The starting design is a 119-residue nanobody against holo-[acyl-carrier-protein] synthase from Hydrogenovibrio crunogenus.

Target sequence: MIVGIGTDLVEIARIAALMTKRNEVFAKRILAQQELERFKQHGQPEKFLAKRWAAKEAISKALGTGFTQGVCFTDMIIGHTDQGQPLIELTGKTAEIAQQLGIENWSISISDEAHYAVAFVIAESRS

Starting design: QVQLVESGGGLVQAGGTLKLSCAASGSISLIFAMAWYRQAPGKQRELVASIGFLDNIYYADSVKGRFTISKDNAENTLYLRMNSLKPEDTAVYYCKADAQYGYSTRGYWGQGTQVTVSS

The two are predicted to dock like this:
Amino acid sequence: MIVGIGTDLVEIARIAALMTKRNEVFAKRILAQQELERFKQHGQPEKFLAKRWAAKEAISKALGTGFTQGVCFTDMIIGHTDQGQPLIELTGKTAEIAQQLGIENWSISISDEAHYAVAFVIAESRS
Amino acid sequence: QVQLVESGGGLVQAGGTLKLSCAASGSISLIFAMAWYRQAPGKQRELVASIGFLDNIYYADSVKGRFTISKDNAENTLYLRMNSLKPEDTAVYYCKADAQYGYSTRGYWGQGTQVTVSS
């Protein structure tokens, strides 16, 4: 059963502007520690961050909370399969809220082009 | 298809130590994160500790410095070493695994093991 869905569209230029002001600090507010190494190695860091921002905003929408009740960016980790497909790991208070909502399955798709990144997230309970 | 079996719970005096185990079987190569949760009577289930991508570890504030999460990949077993136990740690402890499931993530739960800490 679908508990929630979320989508978010992020303008890459907006992320680039935010990075220019406080590049390292801004990235650390969006990325979990495990994601920082991949960020440092990525050739297009603003695109990397824009995709993660869109993904994590979409997760917060699928939870139905936004970034309230202790739900935060750094509790959300976007991993990947061997084939490069995104996977969602939650920790901290965000994981507790997802458990309390009965969420047991996460699905995510992320796309980008020259100007935008988009993410779509589905949260499901056991049927 | 992941099965989780917890063990190592029991009765212990305050200040004591217990080591919980969670044996994983089935599609274990698809697991990318594991965690311990606990649920005390009349309370919501709470996250205690986790190991996720790149073996990153999280601890709840209430257990930091007292509990240690670890895993043995050769035995496919998750551990929780609980030191300096308090009556407030009394709960059923659950093992959880997050696994790749097709193009999505699926959570799997064990049956739980009771930990009781007497004053």

Residues are numbered sequentially along each chain, not by an antibody scheme. All structures and outcomes are computed rather than measured, with each effect judged by comparing predicted interfaces.

The binder sits across strands and neighboring helices of the target. Its F32 in CDR1 and F53 in CDR2 meet around target L87 and E89, while L54 and N56 reach target Q34. CDR3 pairs backbone to backbone with a strand, binder T105 bonding to target W106 and binder G107 to target E104. The framework also takes part: Y37, R45 and W109 gather around target Q99, and L47 lies against target T91, G92 and E96. Each new design is made from the best so far, called the working design, and compared with it.

## Design 1: F32→L

Binder F32 rests against target L87, I88 and E89. With leucine in its place, the design is predicted to bind far more weakly and is set aside. No reliable pose emerges, but a reasonable inference is that leucine, though still hydrophobic, cannot replace the broad face of a ring against this strand.

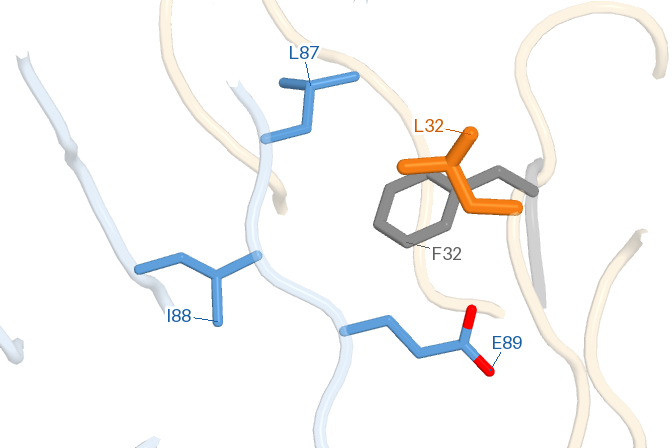
F32→L beside target L87, I88 and E89, with the old side chain in gray, the new one in orange and target residues in blue. The close-ups each come from a single predicted structure, whose polar contacts are dashed; the text counts only contacts that most of the models share.

## Design 2: Y58→H + R106→Y

Binder Y58 in CDR2 touches target G92. R106 in CDR3 lies against target N105 and hydrogen bonds to it, close to the like charge of target R126. Computed binding goes down sharply, and the starting design stays. The binder cannot be placed with confidence, and the loss cannot be assigned to either mutation alone.

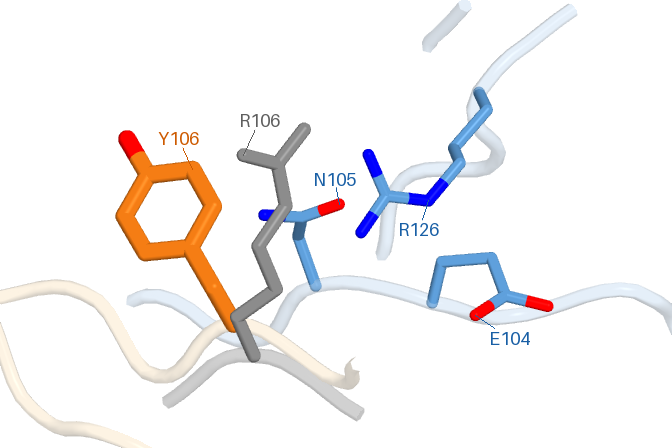
R106→Y with target E104, N105 and R126.

## Design 3: Y101→D

Binder Y101 belongs to CDR3 and has no consistent contact with the target. Aspartate here comes out far behind in the prediction, with no dependable pose. Direct contacts do not explain this. The tyrosine may support the shape of the loop, or the added negative charge may be poorly tolerated.

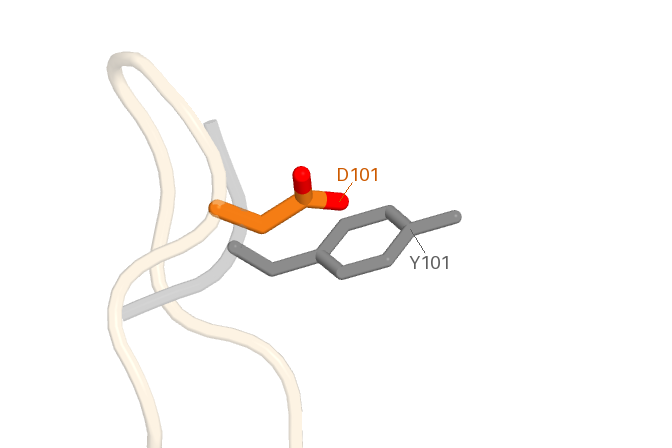
Y101→D, with no target residue near enough to be drawn.

## Design 4: G107→S

Binder G107 uses its backbone to hydrogen bond with the backbone of target E104 and with target R126. The serine version is predicted to bind more tightly and becomes the working design.

Serine keeps the backbone pairing and adds packing against E104, although the bond to R126 is absent in this model. The likely benefit is a little more contact surface at the strand edge. Serine is also less flexible than glycine, which may help hold CDR3 in its paired shape.

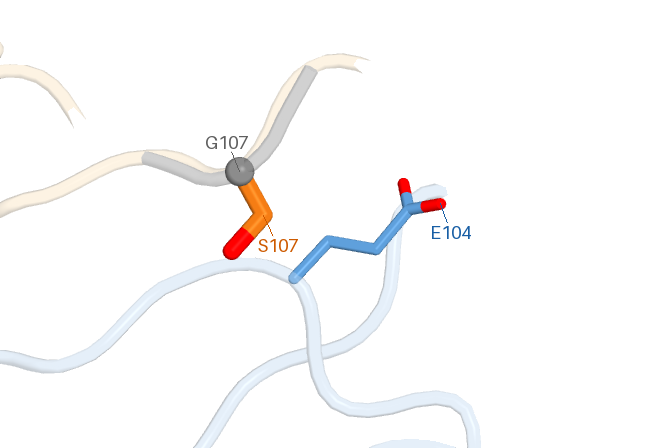
G107→S next to target E104.

## Design 5: S104→N

Binder S104 in CDR3 sits against target S107. Asparagine is computed to be unfavorable and is not kept. It retains that contact and adds a hydrogen bond to the same residue, so the contacts alone do not account for the decline. Possibly the larger polar group costs more to fit and to strip of water than the bond repays.

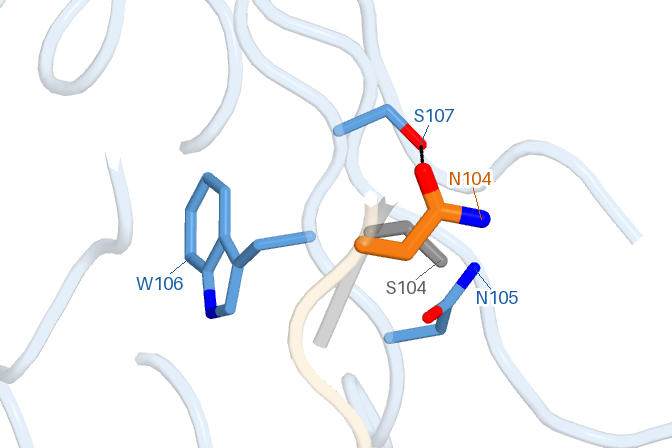
S104→N alongside target N105, W106 and S107.

## Design 6: F32→Y

This mutation adds a hydroxyl to the binder ring that covers target L87, I88 and E89. Computed binding goes down, so phenylalanine stays.

Tyrosine hydrogen bonds to the backbone of I88 but keeps its packing only with L87. Elsewhere, the backbone of binder T105 gains a bond to target N105, and binder L47 leaves target G92. Taken with the larger loss for leucine, this suggests that the site prefers an aromatic ring, and one with no polar tip to accommodate.

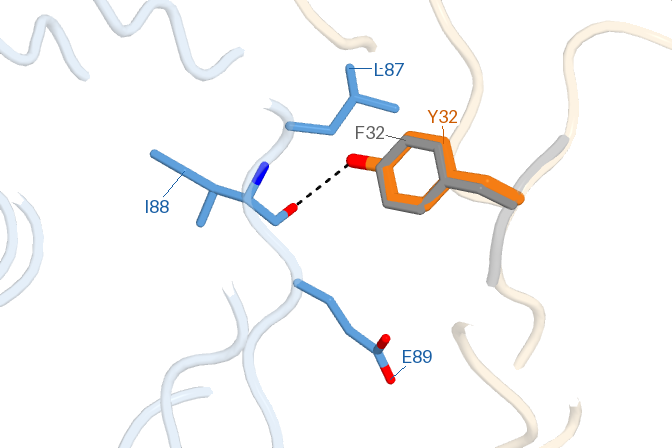
F32→Y against target L87, I88 and E89.

## Design 7: G52→D

Binder G52 in CDR2 only grazes target E89. The aspartate design is predicted to bind much more weakly and is dropped. Its pose is uncertain. There is probably little room for a side chain here, and a carboxylate near E89 could add repulsion to the crowding.

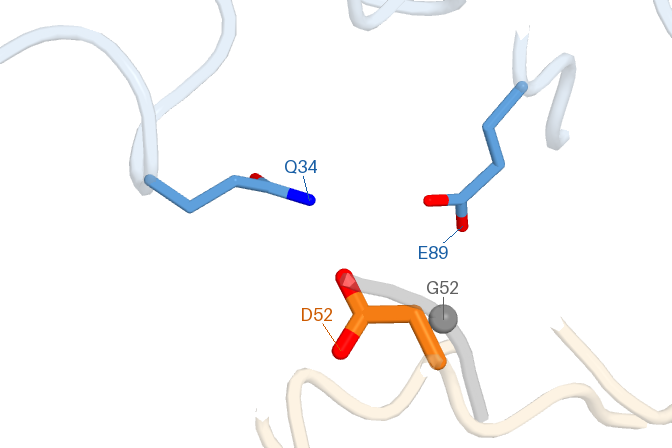
G52→D laid onto the earlier design's pose, with target Q34 and E89.

## Design 8: T105→N

In the working design, binder T105 touches target L87 and bonds to the backbone of target W106 through both its own backbone and its hydroxyl. Asparagine comes out behind in the prediction, and threonine is retained.

The backbone pairing and L87 contact survive, but the side-chain bond moves to the backbone of target I88. Binder Q100 and S104 gain bonds to target Q85 and N105, respectively. Meanwhile, packing is lost between binder F32 and target E89, binder L47 and target G92, and binder Y103 and target Q85. The new polar contacts apparently do not make up for a looser fit.

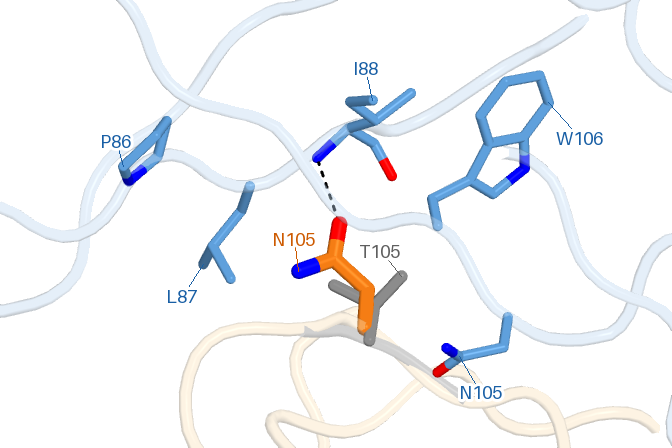
T105→N among target P86, L87, I88, N105 and W106.

## Design 9: R106→T

Binder R106 hydrogen bonds to target N105 and lies against both N105 and the positively charged target R126. Threonine is computed to be strongly unfavorable, leaving the working design as it is. No trustworthy pose is found. Any relief of charge repulsion seems to be outweighed by losing arginine's long reach along the target.

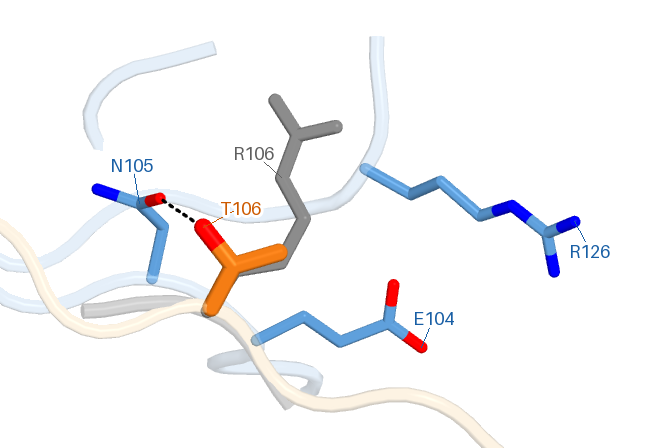
R106→T near target E104, N105 and R126.

## Design 10: S104→T

Binder S104, which contacts target S107, gains a methyl group. The result is predicted to bind more weakly and is not carried forward. Threonine hydrogen bonds to target S107 but no longer packs against it, and binder F32 loses touch with target I88. Both asparagine and threonine add a bond here and still fall behind, which suggests that serine's small size matters more.

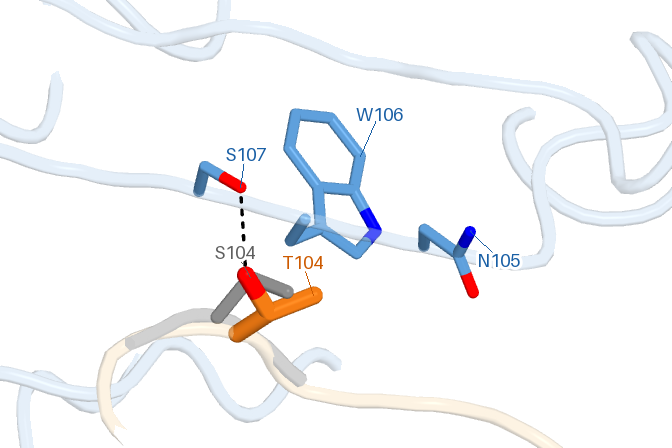
S104→T with target N105, W106 and S107.

## Design 11: Q100→T

Binder Q100 in CDR3 leans on target T81. With threonine, computed binding falls steeply, so glutamine stays. The shorter side chain contacts target L87 instead, while binder F32 loses target I88 and E89 and binder L47 loses target G92. Glutamine's reach to T81 may help set how the binder is seated.

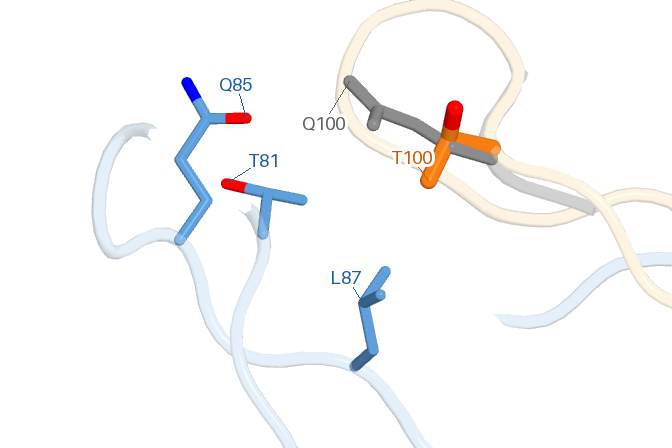
Q100→T beside target T81, Q85 and L87.

## Design 12: N56→G

Binder N56 in CDR2 touches target Q34 and hydrogen bonds to it. Glycine comes out ahead in the prediction and joins G107→S in the working design.

Only a glancing contact with Q34 remains. The backbone of binder T105 gains a bond to target N105, and binder R106 stops pressing against target R126. The local contacts do not explain the gain. Glycine can adopt backbone angles that are costly for most residues, so it may let the CDR2 turn settle with less strain.

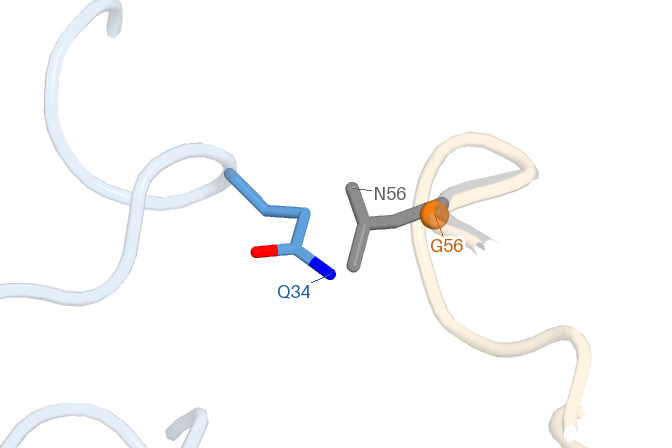
N56→G next to target Q34.

## Design 13: F53→L + D98→A

Binder F53 covers target I77, G79, L87 and E89, with a bond from its backbone to E89. Binder D98 in CDR3 makes no lasting target contact. The pair is computed to be favorable, and both mutations enter the working design.

Leucine keeps all the contacts of the ring, and A98 remains away from the target. Binder L54 gains target E35, and the hydroxyl of binder S107 bonds to the backbone of target E104. Binder F32 gives up target I88 and E89, and binder L47 gives up target G92. Leucine may fit the patch more easily, or removing a negative charge may help near the target's glutamates. Neither mutation is tested alone, so the credit cannot be divided.

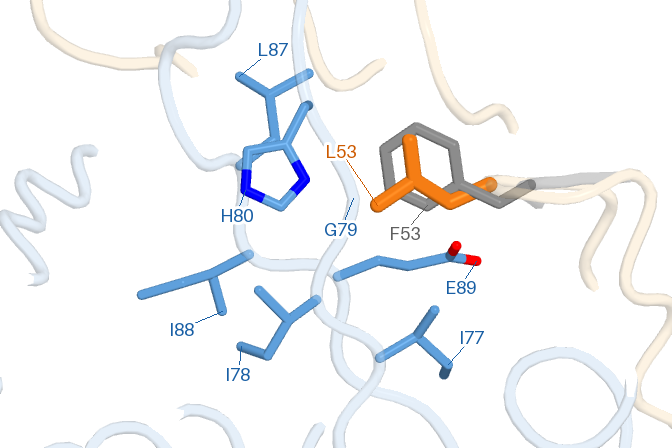
F53→L with target I77 to H80 and L87 to E89.

## Design 14: L54→I + R106→P

Binder L54 lies against Q34, E35 and R38 on a target helix, while binder R106 rests on target N105, near R126. This design is predicted to bind far more weakly, and neither mutation is kept.

Isoleucine holds only Q34, and proline just brushes target E104, N105 and R126. Binder L53 loses target G79 and L87, though binder L47 regains target G92. Either mutation could be responsible: isoleucine branches closer to the backbone, and proline lacks arginine's reach and generally suits a paired strand poorly.

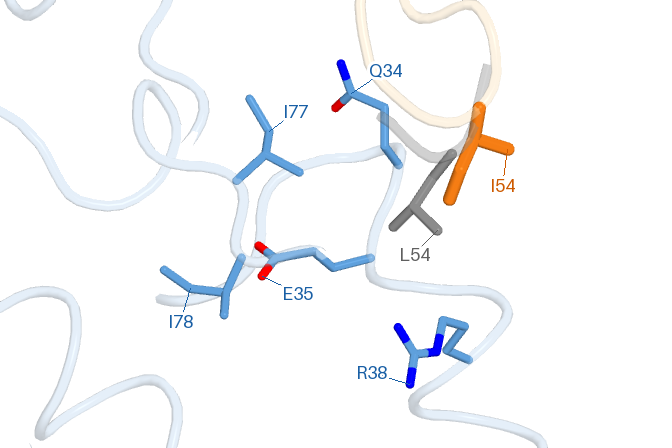
L54→I with target Q34, E35, R38, I77 and I78.

## Design 15: L53→V

Binder L53 spans target I77, G79, L87 and E89. Shortening it to valine sends computed binding down a long way, so leucine remains. Valine keeps the backbone bond to E89 but packs only against G79, and binder L54 loses target E35. The position appears to need a hydrophobic side chain long enough to bridge the two strands, as phenylalanine and leucine both do.

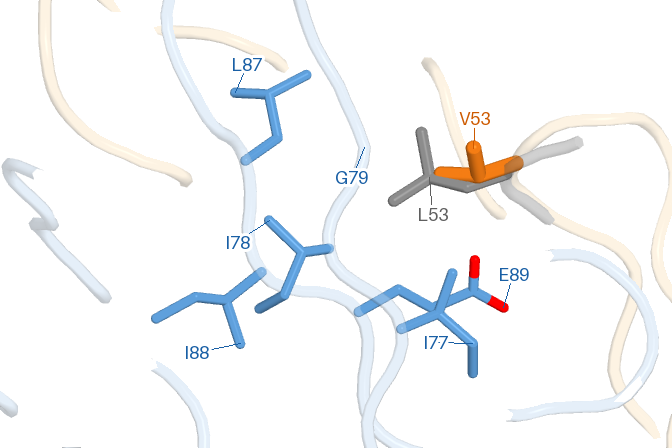
L53→V with target I77 to G79 and L87 to E89.

## Design 16: G52→R

This mutation puts a long, positive side chain at binder G52, which makes only faint contact with target E89. It comes out far behind in the prediction and is discarded. The model offers no convincing pose. Since both charges fare badly here, the likelier cause is a lack of space or a backbone shape that needs glycine.

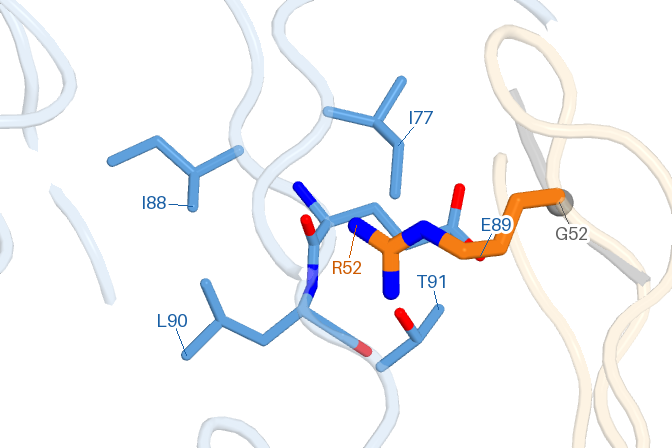
G52→R laid onto the earlier design's pose, with target I77 and I88 to T91.

## Design 17: R106→D

Aspartate reverses the charge of binder R106, which touches target N105 and sits near target R126. The mutation is computed to be highly unfavorable, and arginine stays. With no reliable pose, there is no evidence of a salt bridge to R126. As with threonine, a short side chain probably cannot supply the packing or loop support that arginine does.

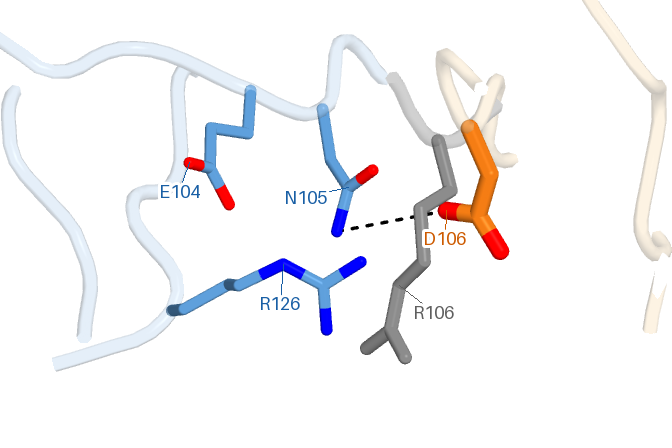
R106→D beside target E104, N105 and R126.

## Design 18: Y103→L

Binder Y103 in CDR3 lies against target Q85. Computed binding is essentially unchanged with leucine, and the working design keeps tyrosine. A backbone hydrogen bond to Q85 replaces the packing, binder R106 again touches target R126, and binder S107 loses its side-chain bond to target E104. These shifts may roughly cancel, suggesting that the ring is not essential here.

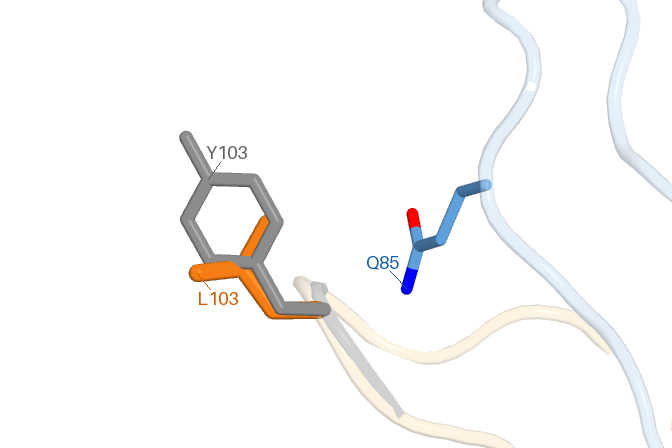
Y103→L next to target Q85.

## The resulting design

The best overall is design 13, carrying F53→L + N56→G + D98→A + G107→S. It is predicted to bind far more tightly than the starting design, and its interface is modelled with confidence.

Final sequence: QVQLVESGGGLVQAGGTLKLSCAASGSISLIFAMAWYRQAPGKQRELVASIGLLDGIYYADSVKGRFTISKDNAENTLYLRMNSLKPEDTAVYYCKAAAQYGYSTRSYWGQGTQVTVSS

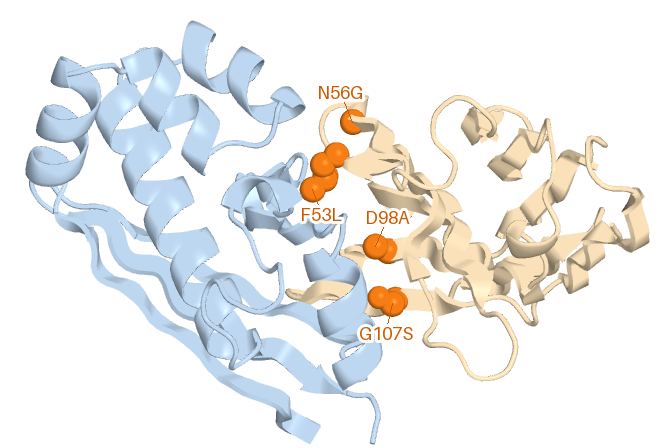
The whole final complex, with the target in pale blue, the binder in pale orange and the side chains that differ from the start as orange spheres.

## What this target wants

The predictions favor hydrophobic cover over the target strands around I77, L87 and E89. On the binder, that means phenylalanine at 32 and a side chain with the reach of leucine or phenylalanine at 53. The surrounding CDR2 does best with glycine at 52 and 56, and the best design keeps L54 against the target helix. It also carries A98, whose own contribution is unknown. The framework contacts around target E96 and Q99 persist, but no mutation tests them.

Along target E104 to S107, the predictions favor CDR3 backbone pairing supported by small hydroxyl side chains: serine at binder 104 and 107, and threonine at 105. They also favor the long side chains of binder Q100 and R106, despite the like charge near the arginine. Binder Y101 is worth keeping although it has no steady contact, while position 103 accepts leucine.

The changes to avoid, by these predictions, are adding a bulky or charged side chain at binder 52, shortening 53 to valine, and shortening 100 or 106. An extra hydrogen bond is not reason enough for a mutation either: designs that gain one at binder 32 or 104 still have weaker computed binding.